An arginine on a surface loop, just past a run of glycine, serine and alanine, is the landmark of this binding site. The target is a thymidylate kinase-like domain-containing protein from Streptomyces, and the binder is a 73-residue helical miniprotein. Every structure and outcome here is a computer prediction, with nothing measured in the lab.

Target sequence: MGDFWVLLGADYCGKSAVLEELAAREGRVLPVSVDPAALDEEYQVLTELRRTLGRMAPGRHSPDYTMAILNVAVAYHLDRLHRAPDGRTPLLDSYYYKILAKCRLFGLDEEPWRSYWSSLPQPAGVVFLDTDPEVAWRRSGSGARLNRLEYHGSSPTREGFVRFQRELRGALVDGAGHLFVEHVPGDEAGVAATADLVLRAMKE

Starting binder: MTEEDKEIVEFLNPLADELEEELENGEIDDGDFTTENIISNLRWAADILISSDDPEAKEWAYELYEYFWELYN

That arginine is Arg145, and the binder's second and third helices lie against its loop. Each mutant is compared with the template, meaning the best design so far.

## Ile38 to Met

Problem: What happens when binder Ile38, in helix 2, becomes Met?

Solution: The mutant ranks lower. Ile38 rests against target Ala144 and Arg145, whereas the Met version cannot be placed reliably on the target. A compact, branched side chain may fit this loop better than a flexible one.

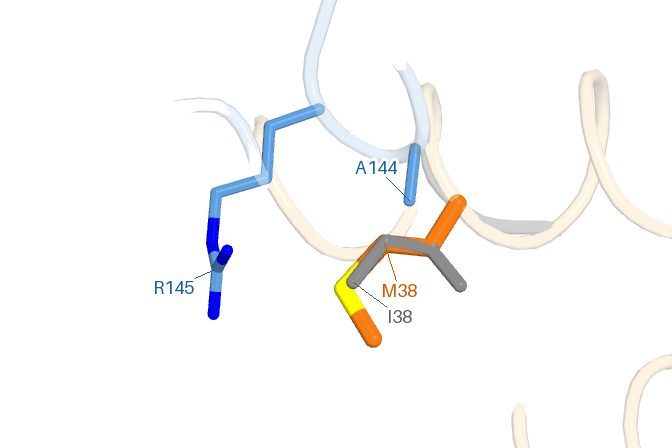
Ile38 to Met, with the old side chain in gray, the new one in orange, and target Ala144 and Arg145 in blue. In every panel, a dashed line is a polar contact in that particular model; the text goes by what most predictions agree on, which may be fewer bonds.

## Thr34 to Ile

Problem: How does the binder respond to Thr34 to Ile, also in helix 2?

Solution: The predicted effect is strongly negative. Thr34 lies against target Arg145, and with Ile no convincing complex emerges. Both residues are branched, so the lost hydroxyl or the added bulk may be responsible.

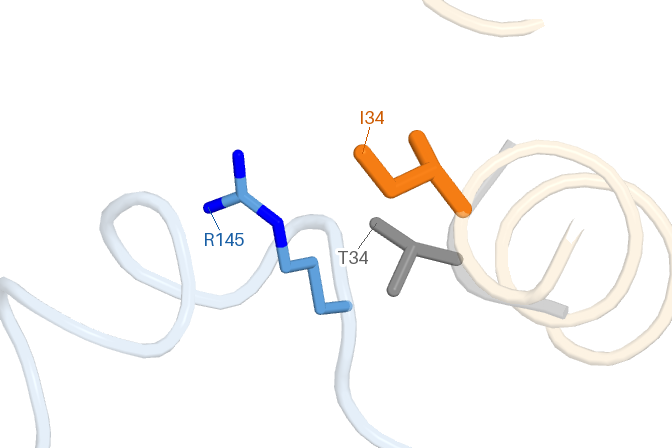
Thr34 to Ile, beside target Arg145.

## Pro14 to Ala

Problem: What does Pro14 to Ala do in the binder's first helix?

Solution: It ranks higher and becomes the template. Neither residue keeps in contact with the target, so the interface offers no explanation. Proline disrupts helical hydrogen bonding, and alanine may steady the fold.

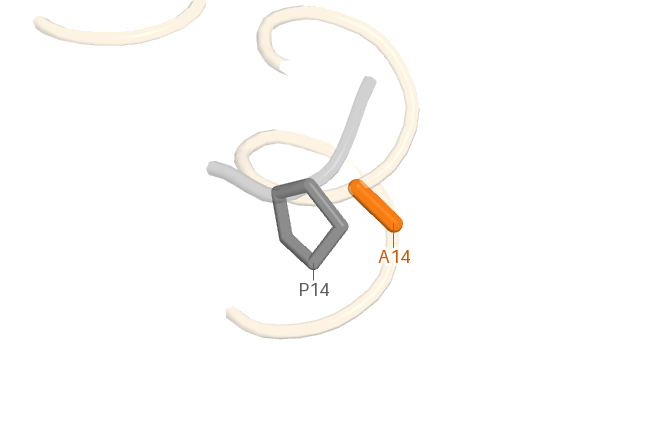
Pro14 to Ala, with no target residue near enough to show.

## Glu36 to Asp

Problem: Does it matter if binder Glu36, in helix 2, is shortened to Asp?

Solution: Yes, the design ranks lower. In the template, Glu36 forms a salt bridge with target Arg55, while Asp pairs with both Arg51 and Arg55. These contacts do not explain the drop, though Asp's weaker preference for helices might.

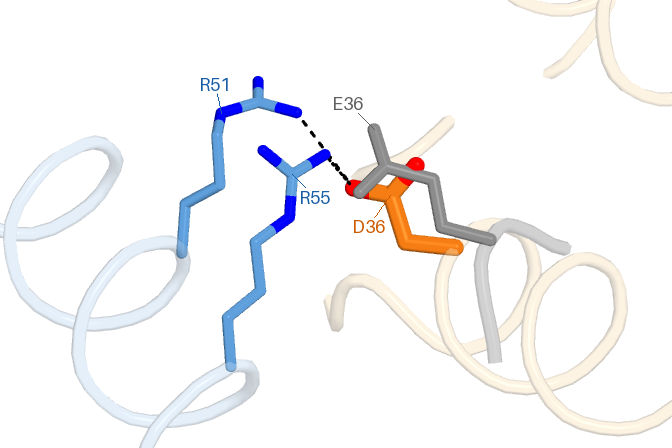
Glu36 to Asp, with target Arg51 and Arg55.

## Glu63 to Arg

Problem: What follows from Glu63 to Arg, a charge reversal in binder helix 3?

Solution: This mutant ranks far lower. Glu63 touches target Trp137 and hydrogen bonds to it, but Arg leaves the binder's placement uncertain. Arginine cannot accept that bond, and its charge probably suits this arginine-rich surface poorly.

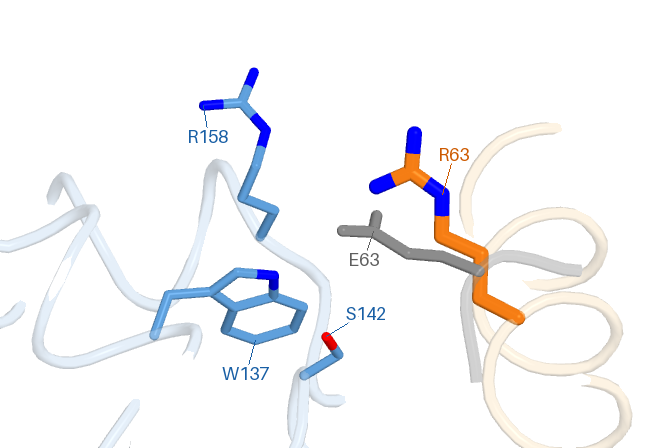
Glu63 to Arg, near target Trp137, Ser142 and Arg158.

## Asn41 to Leu

Problem: How does Asn41 to Leu, a swap of similar size in binder helix 2, fare?

Solution: The predicted effect is large and negative. Asn41 hydrogen bonds to the backbone of target Gly143, Ala144 and Leu146, and the mutant has no dependable docking arrangement. Leucine lacks the amide, so it would likely leave those backbone groups without partners.

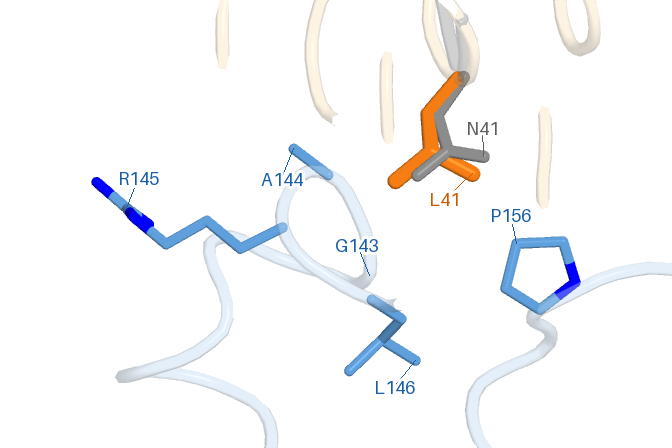
Asn41 to Leu, overlaid on the template's pose, with target Gly143 through Leu146 and Pro156.

## Leu64 to Ile

Problem: What if binder Leu64, in helix 3, becomes its isomer Ile?

Solution: The result ranks much lower. Leu64 sits against target Ala144, and with Ile the predicted complex becomes unreliable. Moving the branch closer to the backbone may spoil a close fit, even though the side chain stays hydrophobic.

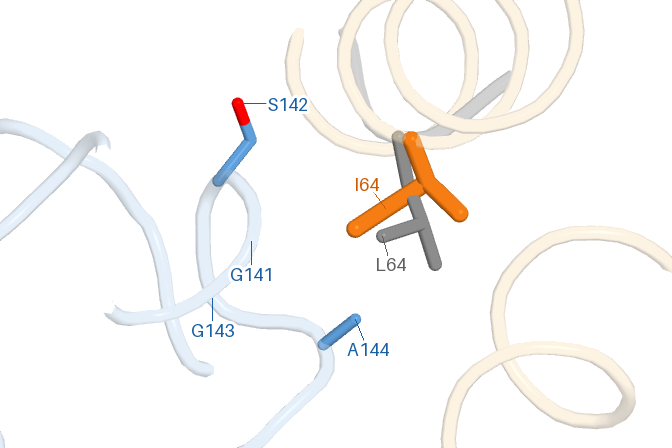
Leu64 to Ile, alongside target Gly141 through Ala144.

## Glu56 to Phe

Problem: Where does Glu56 to Phe, in binder helix 3, leave the design?

Solution: It ranks lower. Glu56 lies near the similarly charged target Glu159. Phe removes that possible repulsion but only grazes target Thr157, so the ring probably stays exposed and offers little in return.

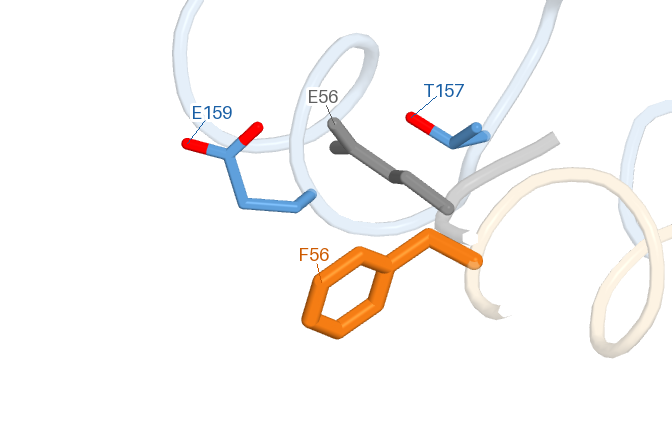
Glu56 to Phe, with target Thr157 and Glu159.

## Trp44 to Tyr

Problem: What comes of Trp44 to Tyr, an aromatic exchange in binder helix 2?

Solution: The predicted effect is about neutral, and the template keeps Trp. Tryptophan spreads across target Arg148, Tyr151, Ser154, Ser155 and Pro156. Tyrosine gives up Arg148 and Tyr151 but hydrogen bonds to the Ser154 backbone, perhaps an even trade.

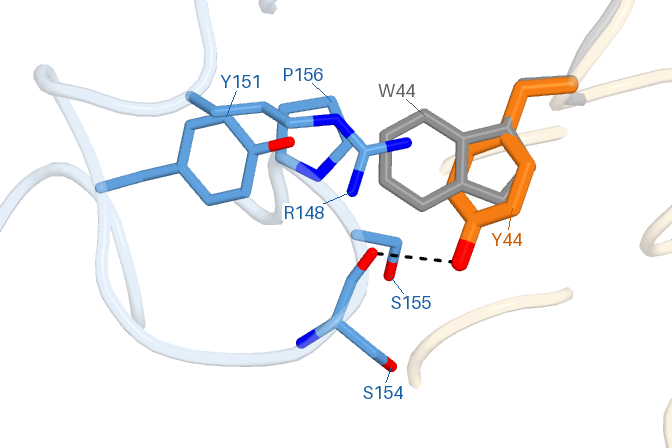
Trp44 to Tyr, among target Arg148, Tyr151 and Ser154 through Pro156.

## Tyr67 to Arg

Problem: How does Tyr67 to Arg play out in binder helix 3?

Solution: The mutant ranks far below the template. Tyr67 covers target Gly141 and Ser142, while the Arg version has no clear position on the target. A flat ring may suit these small residues, and nearby target arginines could repel another positive charge.

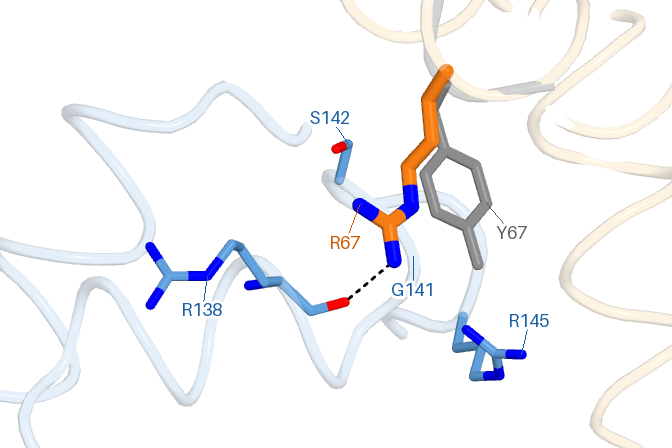
Tyr67 to Arg, near target Arg138, Gly141, Ser142 and Arg145.

## Asp32 to His

Problem: What is the effect of Asp32 to His, in the binder loop before helix 2?

Solution: It is predicted to be negative. Asp32 only brushes target Pro36 and Arg50, yet with His the docking becomes doubtful. Such light contact explains little, although a negative charge near Arg50 may help.

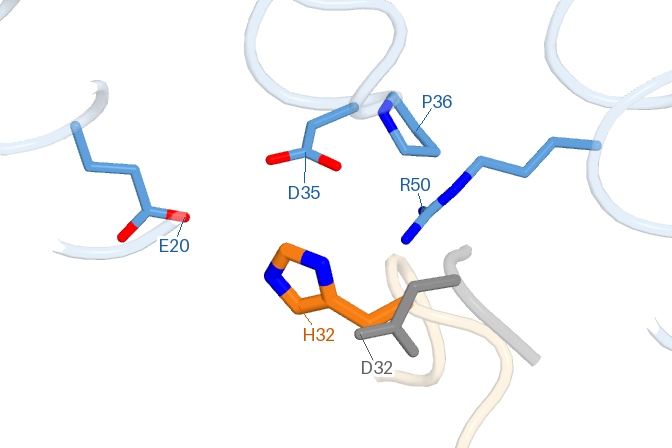
Asp32 to His, with target Glu20, Asp35, Pro36 and Arg50.

## Tyr62 to His

Problem: What happens when binder Tyr62, in helix 3, becomes His?

Solution: The predicted effect is positive, and His62 joins Ala14 in the template. Neither Tyr nor His makes lasting contact with the target. Elsewhere, binder Tyr67 gains a hydrogen bond to target Arg145, so the benefit may be indirect.

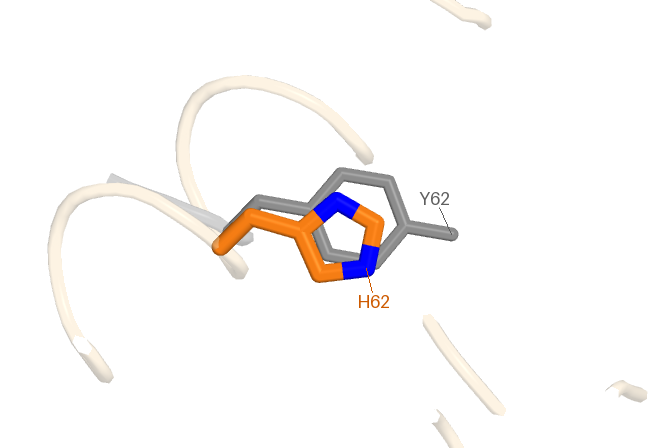
Tyr62 to His, with no target residue close enough to draw.

## Ile38 to Met, revisited

Problem: How does binder Ile38 to Met fare with Ala14 and His62 in place?

Solution: Again it ranks lower. This time Met keeps Ile's contacts with target Ala144 and Arg145, and its backbone hydrogen bonds to that of Ala144. However, binder Glu63 no longer rests on target Ser142, suggesting that the longer side chain disturbs the neighbouring fit.

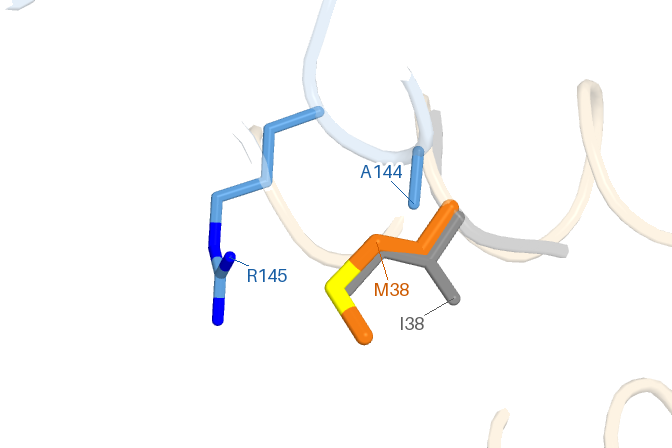
Ile38 to Met in the updated template, beside target Ala144 and Arg145.

## Ile38 to Lys

Problem: What about Ile38 to Lys at the same binder position?

Solution: This one ranks far lower. Ile's contacts with target Ala144 and Arg145 give way to a complex too uncertain to interpret. Lysine is long and flexible like methionine, and its positive charge beside Arg145 may add a further penalty.

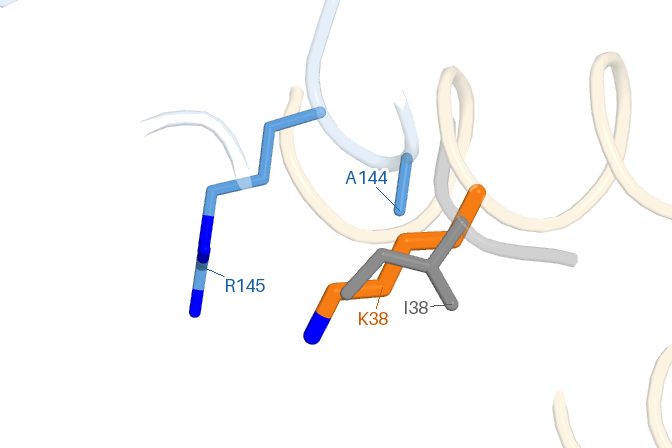
Ile38 to Lys, with target Ala144 and Arg145.

## Trp44 to Gln

Problem: What does Trp44 to Gln do in binder helix 2?

Solution: The mutant ranks far higher and becomes the template. In the preceding template, Trp lies on target Ser154, Ser155 and Pro156. Gln hydrogen bonds to the Ser154 backbone and touches Ser155. Binder Asn37 now also reaches target Leu146 and Asn147, and binder Trp60 reaches Ser155, while binder Asn41 and Tyr67 lose their packing against Ala144 and Ser142, respectively.

Tyrosine also bonds to Ser154 without improving the rank, so that bond alone is unlikely to explain the gain. The slimmer glutamine may let its neighbours settle more favourably.

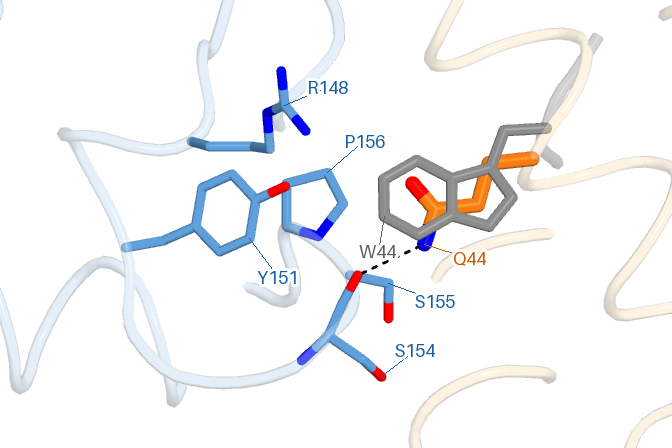
Trp44 to Gln, among target Arg148, Tyr151 and Ser154 through Pro156.

## What this target wants

The best design carries Pro14 to Ala, Tyr62 to His and Trp44 to Gln. It ranks far higher than the start, and its interface is predicted with confidence.

Final binder: MTEEDKEIVEFLNALADELEEELENGEIDDGDFTTENIISNLRQAADILISSDDPEAKEWAHELYEYFWELYN

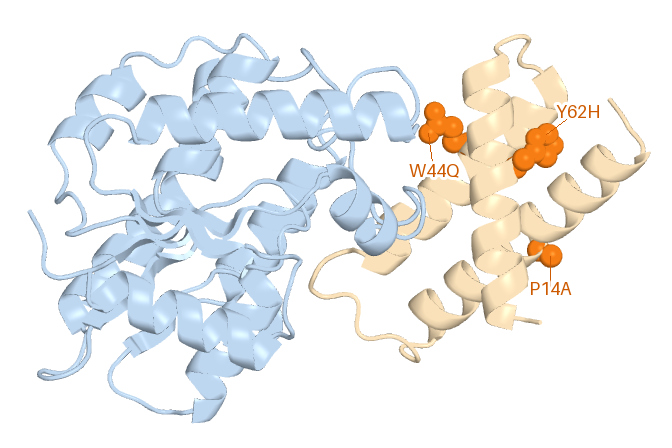
The final complex, with the target in pale blue, the binder in pale orange and the mutated side chains as orange spheres.

The predictions favour a binder that fits closely around the target loop from Gly141 to Asn147. Amides at binder Asn37 and Asn41 hydrogen bond to its backbone, while Thr34, Ile38, Leu64, Tyr67 and Phe68 surround it. Shape appears to matter, with a small polar residue preferred at 34, Ile at 38, Leu at 64 and a ring at 67.

Along target Ser154 to Thr157, the predictions favour a slim amide at binder position 44, beside the broad ring of Trp60. They also favour acidic binder residues: Glu36 facing target Arg51 and Arg55, Glu63 at Trp137, and Asp32 and Glu56 at the edges. Binder Phe33 rests on target Arg50 and Arg51, though its role, like those of Asn37, Trp60 and Phe68, is untested by mutation. Away from the interface, Ala14 and His62 are worth keeping.

The changes to avoid are positive charges at binder positions 38, 63 and 67, hydrophobic replacements at 34, 41 and 56, and even the modest reshaping of Asp at 36, Met at 38 or Ile at 64.